# Side-chain recognition between a minibinder and Hamiltosporidium frataxin

The target was frataxin from Hamiltosporidium.

Target sequence: MIPNTLPHTLYTQLANKTLSNIYDYLDNQNIDSTLDYTNSVITYKVAGIGDYVFNKQPPLQQLWVSSPLSGPSHFECKDKQFIENKSKEEITGFIKKEIESIINKRNKR

Starting minibinder sequence: DNLENRLSEEDIKRLRRAFEALLREHGIPDEEIEEYVDWGVDILVALVKNGIITLEEAEKRVEVYVRELLAAR

Here is the predicted structure of the unmutated complex.
């Protein structure tokens, strides 16, 4: 069974909570960066690496990520999570993995 | 502050019209267009305001975002 689209209010609630969690995670990272959350768009500028952008895409009930490392990714809302269809990665795990990679490279000394 | 990152009302209208035209060209129904344009413009505005791209780059990204939208449908 493939369910129809979620009620718009449920999608918005889940997306906003997910973005808030990502913001808090990024805000707690100790790397040379600038973090902003304006108009439901998270921008995370990492010195020497590039800029991450996270945004809602409500007509598709997705969250979109632009990564300076891996490029654009689209995460579909499934079972109250946002999952990239090909990789099956959940969006929070995706960003944690990339940030840990950045941190590990800087901390090898 | 970086004043180059500001967008005028006319700049925003131009971005909206570009989104609309390209979405119609690719067959997006009229009843869906306004919502897609609203969200596409919100993204571009945030990027310009945060100094991630210039207005000129935002205008070029309209096509990129439309292609990503079509691929994600």
């Amino acid at each position: 069974m493939i369910p129809n689209t979620l009620p718009h209010t449920l999608y918005t609630q889940l997306a906003n909570k997910t973005l808030s969690n990502i913001y808090d995670y990024l805000d707690n990272q100790n790397i040379d960066s600038t973090l902003d959350y304006t108009n439901s768009v998270i921008t995370y500028k990492v010195a020497g690496i590039g800029d991450y952008v996270f945004n809602k895409q409500p007509p598709l009930q997705q969250l979109w990520v632009s990564s300076p490392l891996s490029g654009p990714s689209h995460f579909e809302c499934k079972d109250k999570q946002f999952i990239e269809n090909k990789s099956k990665e959940e969006i929070t795990g995706f960003i944690k993995k990339e940030i840990e990679s950045i941190i590990n490279k800087r901390n090898k000394r | 502050d970086n004043l180059e990152n500001r967008l005028s009302e006319e700049d925003i209208k131009r971005l909206r019209r570009a989104f609309e035209a390209l979405l119609r060209e690719h067959g997006i129904p009229d009843e869906e267009i306004e919502e897609y344009v609203d969200w596409g413009v919100d993204i571009l505005v945030a990027l310009v305001k945060n100094g991630i791209i210039t207005l000129e780059e935002a205008e070029k990204r309209v096509e990129v975002y439309v292609r990503e939208l079509l691929a994600a449908r």

All structures and binding outcomes described here were predicted by computation, and none was measured in an assay.

## Helix 2 and the proline patch

The first candidate carried Y36L. Judged against the reference, meaning the best design so far and here the starting sequence, it conferred essentially no change in predicted binding. Y36, in the binder's second helix, had rested against target P59, and leucine did the same. A proline ring offers a nonpolar surface, which an aliphatic side chain apparently covered about as well as an aromatic one. The reference kept its tyrosine.

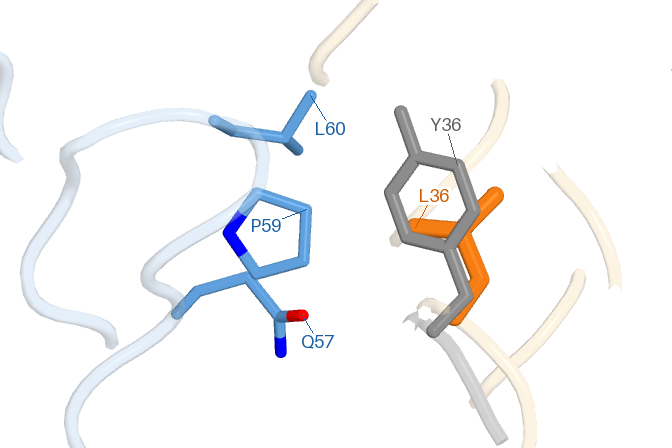
Y36L beside target Q57, P59 and L60, with the old side chain in gray, the new one in orange and the target's residues in blue. Each close-up shows one of several predicted models, with close polar atoms joined by dashes; the text counts only contacts that most of the models share.

E4H+I43L: predicted binding improved greatly over the reference. Binder position 4, in a loop, had no lasting contact with the target before or after. In helix 2, I43 had lain against target N55, whereas L43 reached V41 as well. Binder N50 also gained contact with target T43, and binder L69 with target Q57 and L60. Leucine branches farther from the backbone than isoleucine and may have fitted the target's strands better, although neither substitution was tested alone. Both were carried forward.

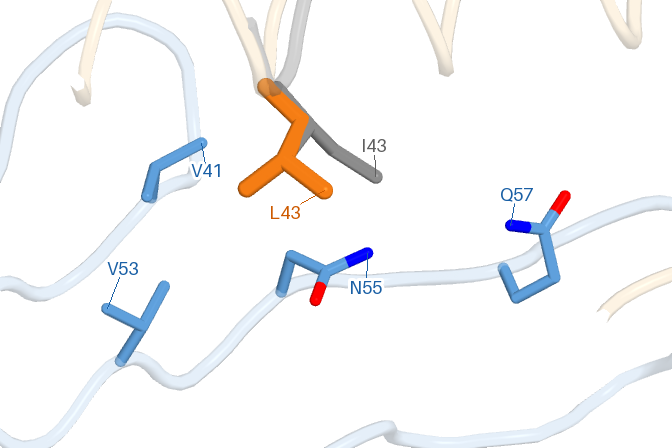
I43L with target V41, V53, N55 and Q57.

## Helix 3 at the aromatic patch

When E68P+A72S was put into the binder, predicted affinity fell. E68, in helix 3, had leaned on target W64 and hydrogen-bonded to H74; proline touched L60 and W64 but lost that bond. Serine at binder position 72, like the alanine before it, only grazed the target. Contacts shifted along helix 2 too, where binder E35 left target P59. The missing bond and proline's tendency to distort a helix were both plausible causes, and the pair was dropped.

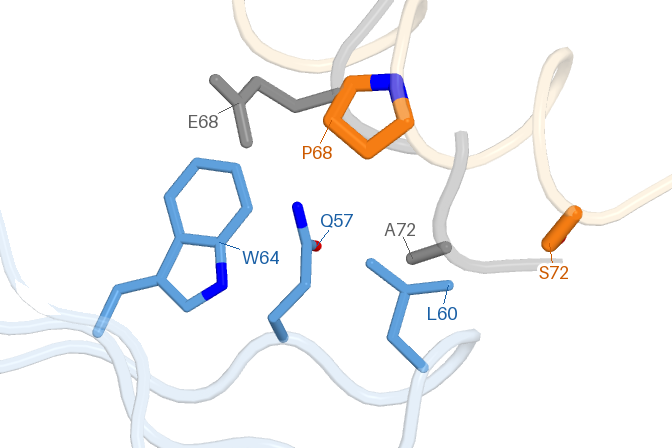
E68P+A72S with target Q57, L60 and W64, the old binder laid onto the new pose.

## Helix 2 across the strands

Judged against the reference, Y36H+N50Y conferred diminished predicted binding and was set aside. Histidine at binder position 36 still met target P59. The larger change came near the end of helix 2, where N50 had hydrogen-bonded to target D36, touched T43 and made a backbone hydrogen bond with K45. Tyrosine gave these up and lay against target T38 instead, suggesting that its ring was too large for this closely fitted polar site.

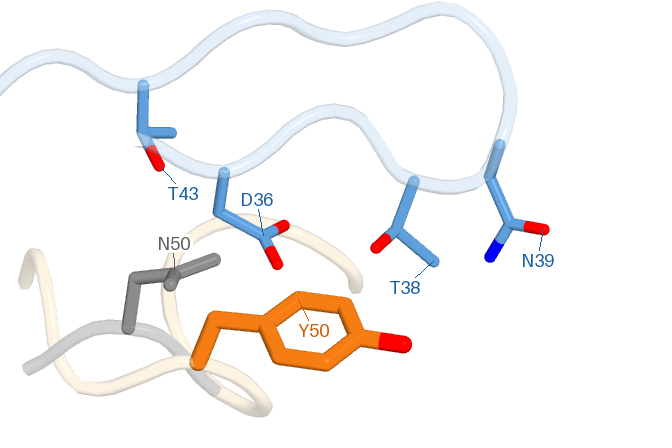
N50Y with target D36, T38, N39 and T43.

L47F+Y65E: predicted binding deteriorated sharply versus the reference, and the candidate was discarded. Binder L47 had covered target V53, while Y65 in helix 3 had hydrogen-bonded to target Q57 and rested against W64. The variant could not be placed reliably on the target, so its contacts were unknown. Phenylalanine might have crowded the valine, and glutamate would have replaced a broad aromatic surface with a charge.

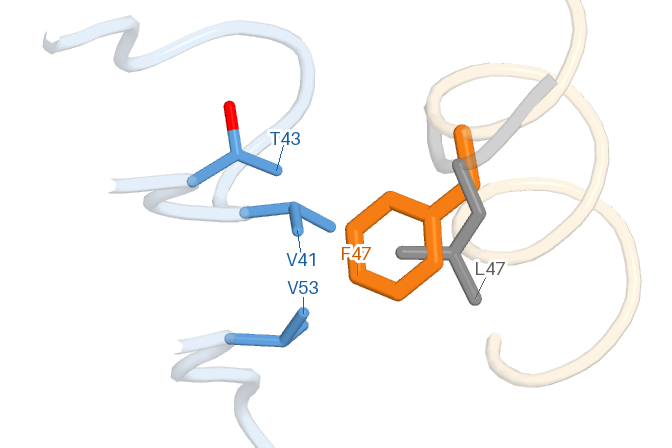
L47F with target V41, T43 and V53, the variant laid onto the earlier design's pose.

With E35K+A46L in the binder, predicted affinity fell steeply. K35 touched target P59 just as E35 had, despite the reversed charge. Binder A46 had sat against target V41, and leucine extended to N39 as well, but binder N50, a helical turn away, lost its close fit against target D36 and T43. The extra bulk may have propped this end of the helix away from the strands. Neither substitution was kept.

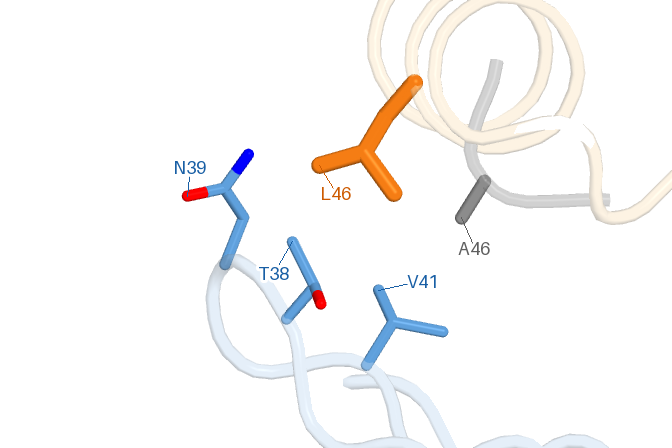
A46L with target T38, N39 and V41.

Compared with the reference, L47A+N50H conferred much weaker predicted binding and was rejected. No dependable bound arrangement emerged. Alanine would have removed most of the nonpolar side chain covering target V53, and histidine would have brought a ring into the site that asparagine filled beside target D36, T43 and K45. Either change could have unsettled the interface.

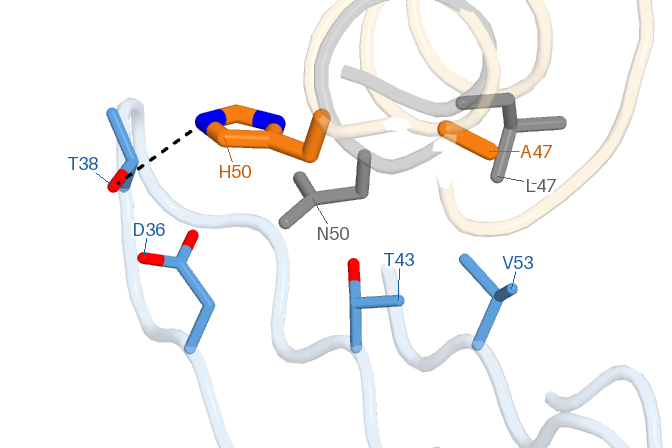
L47A+N50H with target D36, T38, T43 and V53.

## The fit between the two binding helices

L69V: predicted binding improved over the reference, and the substitution was carried forward. L69, in helix 3, had touched target Q57, L60 and W64, whereas valine touched only W64. Other binder residues made new contacts, however: Y36 reached target Q57, and A72 settled against W64 and formed a backbone hydrogen bond with Q62. This substitution stood alone, so the gain belonged to it. The shorter side chain probably allowed its neighbors a closer approach.

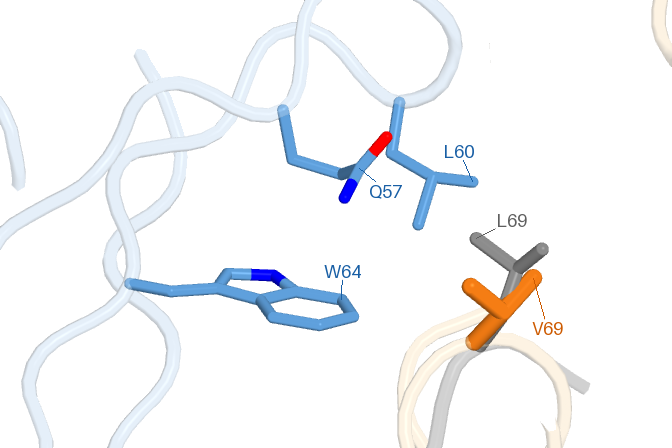
L69V with target Q57, L60 and W64.

When L43K+N50P was introduced, predicted affinity dropped sharply, and no trustworthy model of the complex was obtained. Binder L43 had lain against target V41 and N55, where a lysine charge would probably have been poorly solvated. Binder N50 had by then been hydrogen-bonding to target D36 and T43, and through the backbone to K45. Proline lacks a polar side chain and could also have bent the helix end. The reference stood.

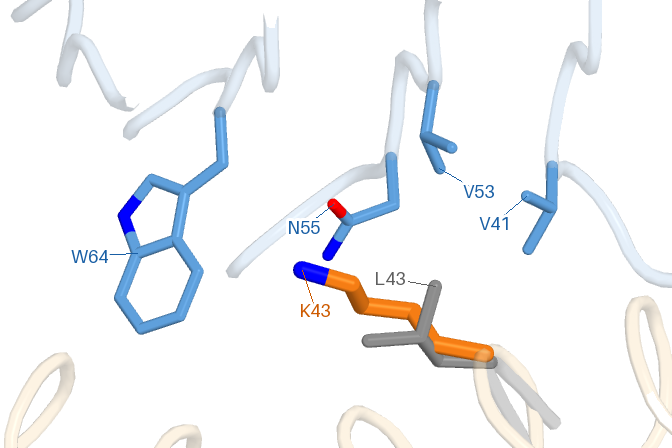
L43K with target V41, V53, N55 and W64, the variant laid onto the earlier design's pose.

Judged against the reference, Y36E+A72V conferred greatly diminished predicted binding and was not retained. Binder Y36 had spanned target Q57, P59 and L60, but glutamate only brushed P59, as might be expected of a charge facing a largely nonpolar patch. Binder A72 had fitted against target W64 and H74, with its backbone bonded to Q62. Valine lost all this and turned up beside P59, while binder Y65 lost its hydrogen bond to target Q57. Helix 3 appeared to have been displaced.

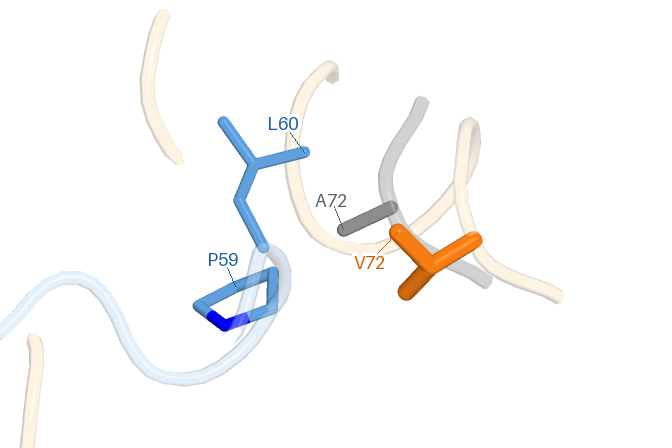
A72V with target P59 and L60, the old binder laid onto the new pose.

## Along the length of helix 2

E35G+N50T: predicted binding improved over the reference, and both substitutions were adopted. Glycine at binder position 35 all but gave up the contact with target P59, which binder W39 now touched. T50 stayed against target D36 and T43 and preserved the backbone bond to K45, although asparagine's side-chain hydrogen bonds were gone. Those bonds were thus apparently dispensable, and a compact fit may have mattered more. The credit could not be divided between the two changes.

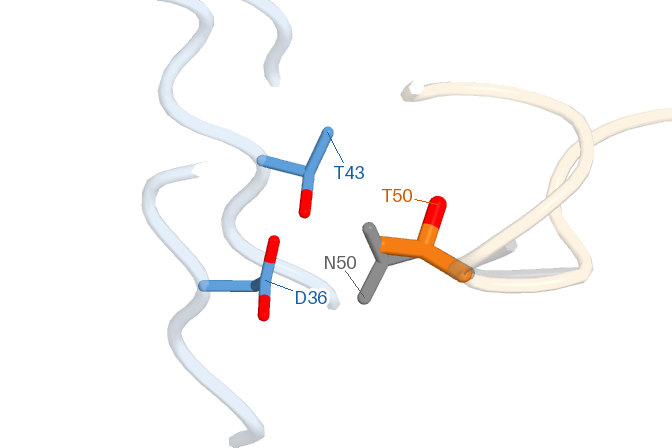
N50T with target D36 and T43.

With A46E+A72G in the binder, predicted affinity declined, and the pair was dropped. Binder A46 had rested on target T38 and V41. Glutamate kept these contacts and hydrogen-bonded to N39, but brought its negative charge close to target D36, and binder K49 lost its hold on target T38. Glycine at binder position 72 gave up alanine's contacts with target W64 and H74 and the backbone bond to Q62. Repulsion and the missing methyl group could each have contributed.

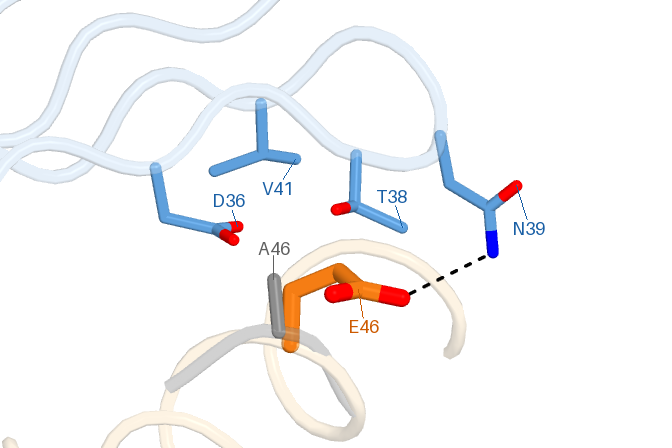
A46E with target D36, T38, N39 and V41.

## Helix 1 and the preceding loop

Against the reference, R6P+F19V+H26N conferred no appreciable change in predicted binding. Binder position 6, in a loop, and positions 19 and 26, in helix 1, had no sustained contact with the target in either design. Binder K49 lost its contacts with target T38, evidently at little net cost. The substitutions were not carried forward.

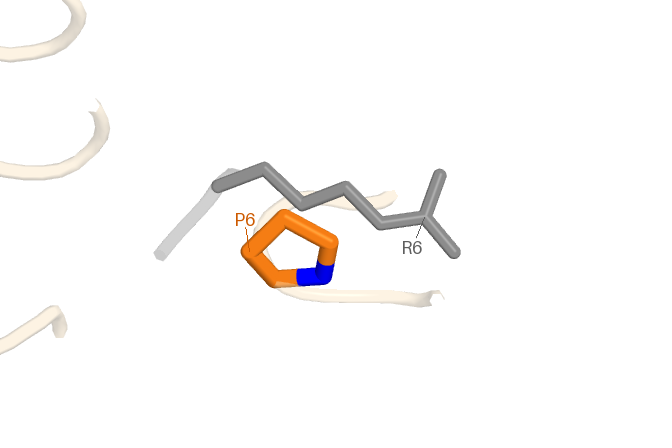
R6P, with no target residue close enough to be drawn.

## The end of helix 2 and the aromatic patch

A46L+I52L: predicted binding deteriorated versus the reference, which was retained. L46 touched target T38 and V41, as alanine had, and L52, in the loop after helix 2, kept isoleucine's partners, target T43, K45 and D51. Nearby, however, binder D42 parted from target N39 and binder K49 from target T38. Crowding at position 46 was again a possibility, but the contacts explained the result only in part, since the K49 loss had been tolerated in the preceding candidate.

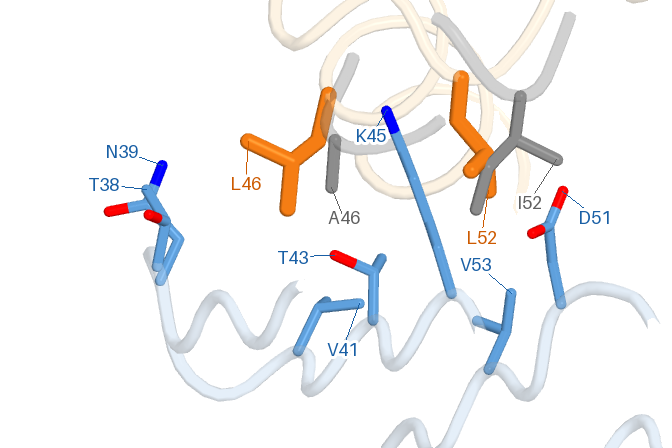
A46L+I52L with target T38, N39, V41, T43, K45, D51 and V53.

When K49V+E68K was put into the binder, predicted affinity fell. K49, in helix 2, had formed a salt bridge with target D36 and a hydrogen bond with T38, whereas valine, short and uncharged, made no lasting contact. Lysine at binder position 68 stayed on target W64 but exchanged H74 for P72, and binder A72 lost W64. The loss of favorable polar partners at both sites was a likely explanation. Neither substitution was kept.

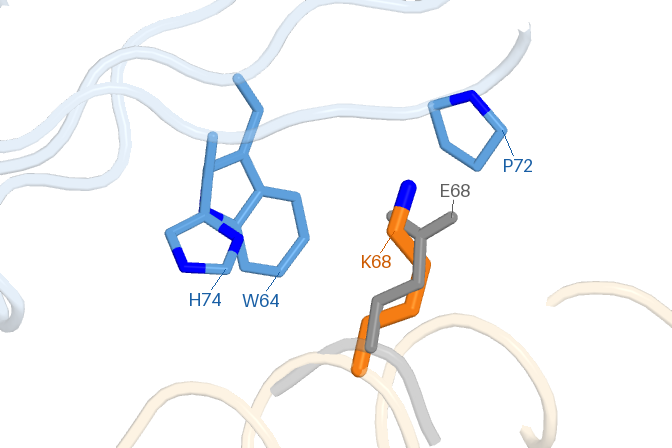
E68K with target W64, P72 and H74.

Judged against the reference, G51Q+E68F conferred much poorer predicted binding and was discarded. Binder position 51, in the loop, only skimmed target K45 with either residue. F68 touched target W64 and P72 but, like lysine, left H74. Glutamate may have suited that histidine better than a nonpolar ring did. Glycine may also have allowed a turn that glutamine strained, so the contacts alone did not settle the cause.

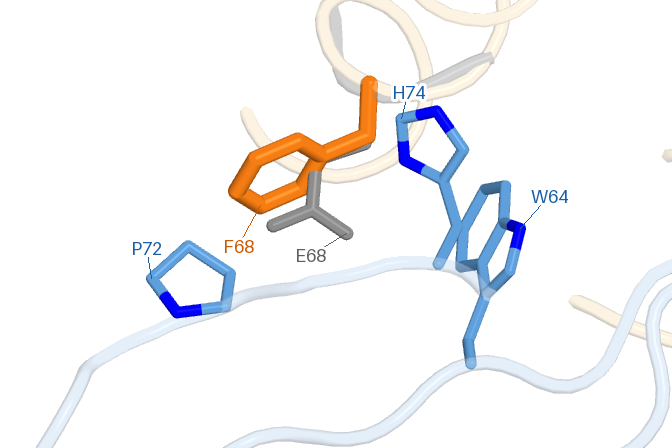
E68F with target W64, P72 and H74.

A46L+E68V+V69P: predicted binding deteriorated severely versus the reference, and the candidate was rejected. Its position on the target was too uncertain for contacts to be read. Leucine again enlarged the binder residue facing target T38 and V41. Valine removed the glutamate beside target W64 and H74, and proline, replacing another W64 partner, probably disrupted helix 3. No single substitution could be blamed.

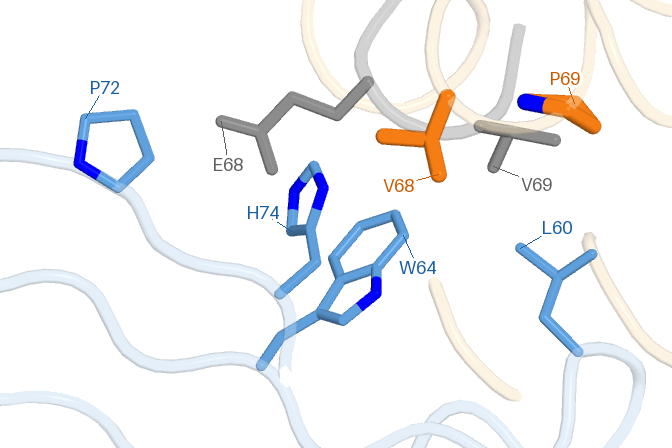
E68V+V69P with target L60, W64, P72 and H74, the variant laid onto the earlier design's pose.

## The proline patch and the binder's outer surface

With L15I+D30E+W39A in the binder, predicted affinity rose, and all three substitutions were carried forward. Binder positions 15, in helix 1, and 30, in helix 2, remained clear of the target. Binder W39 had lain across target K56, P58 and P59, whereas alanine only grazed that stretch. Binder Y36 regained target Q57, while binder L43 lost target V41 and binder A46 lost target T38. Removing the bulky indole may have eased the fit, although the contacts did not clearly explain the gain and the two conservative changes could have contributed.

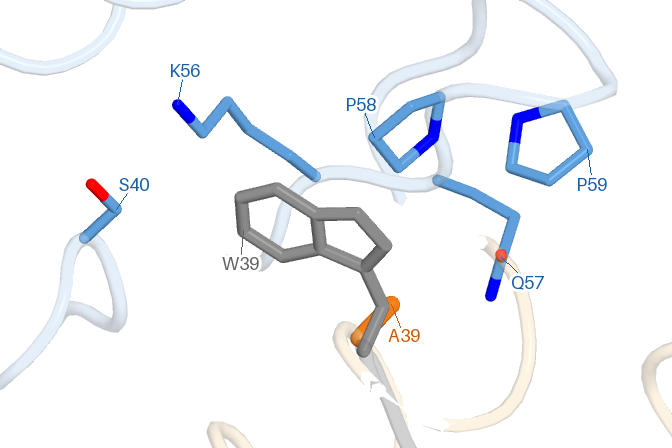
W39A with target S40, K56, Q57, P58 and P59.

Judged against the reference, R17E left predicted binding about the same and was not adopted. Neither arginine nor glutamate at this position in the binder's first helix engaged the target steadily, which probably explained why reversing the charge mattered so little.

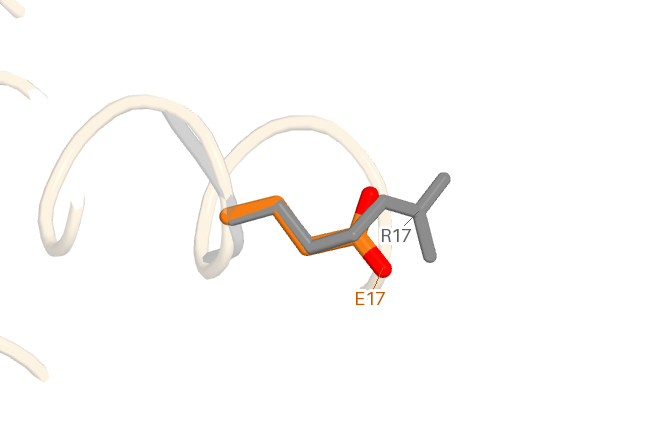
R17E, with no target residue near enough to be drawn.

## The resulting interface

The best design overall carried E4H+L15I+D30E+E35G+W39A+I43L+N50T+L69V. Its predicted binding was far better than that of the starting design, and its interface was modelled with confidence.

Final minibinder sequence: DNLHNRLSEEDIKRIRRAFEALLREHGIPEEEIEGYVDAGVDLLVALVKTGIITLEEAEKRVEVYVREVLAAR

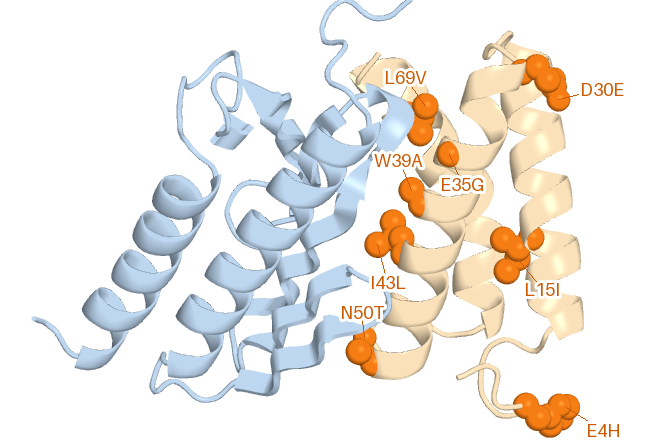
The whole final complex, with the target in pale blue, the binder in pale orange and the side chains that differ from the start as orange spheres.

## What the predictions favored

Across the target's strands, the predictions favored leucine at binder positions 43 and 47, against target N55 and V53, and a small alanine at 46, over target V41. At the end of helix 2 they favored binder K49 paired with target D36, a compact polar residue such as threonine at 50, and I52 against target T43, K45 and D51.

At target P59, binder position 36 suited a sizable uncharged side chain, with tyrosine and leucine comparable when tested, while the large W39 proved dispensable. Around target W64, the favored binder residues were Y65, hydrogen-bonded to target Q57, E68, hydrogen-bonded to target H74, and the small V69 and A72. Binder D42 and R73 added contacts with target N39 and L60, respectively, but were never varied.

The predictions disfavored candidates with larger residues at binder position 46, rings at 50, charges at 36 or 43, prolines in the binding helices, or replacements for L47, K49, Y65, E68 or A72. Most of those changes came in combinations, so their individual costs remained uncertain. The broader pattern favored modest side chains that seemed to let both helices lie close to the target, even when the substituted residue itself touched less of it.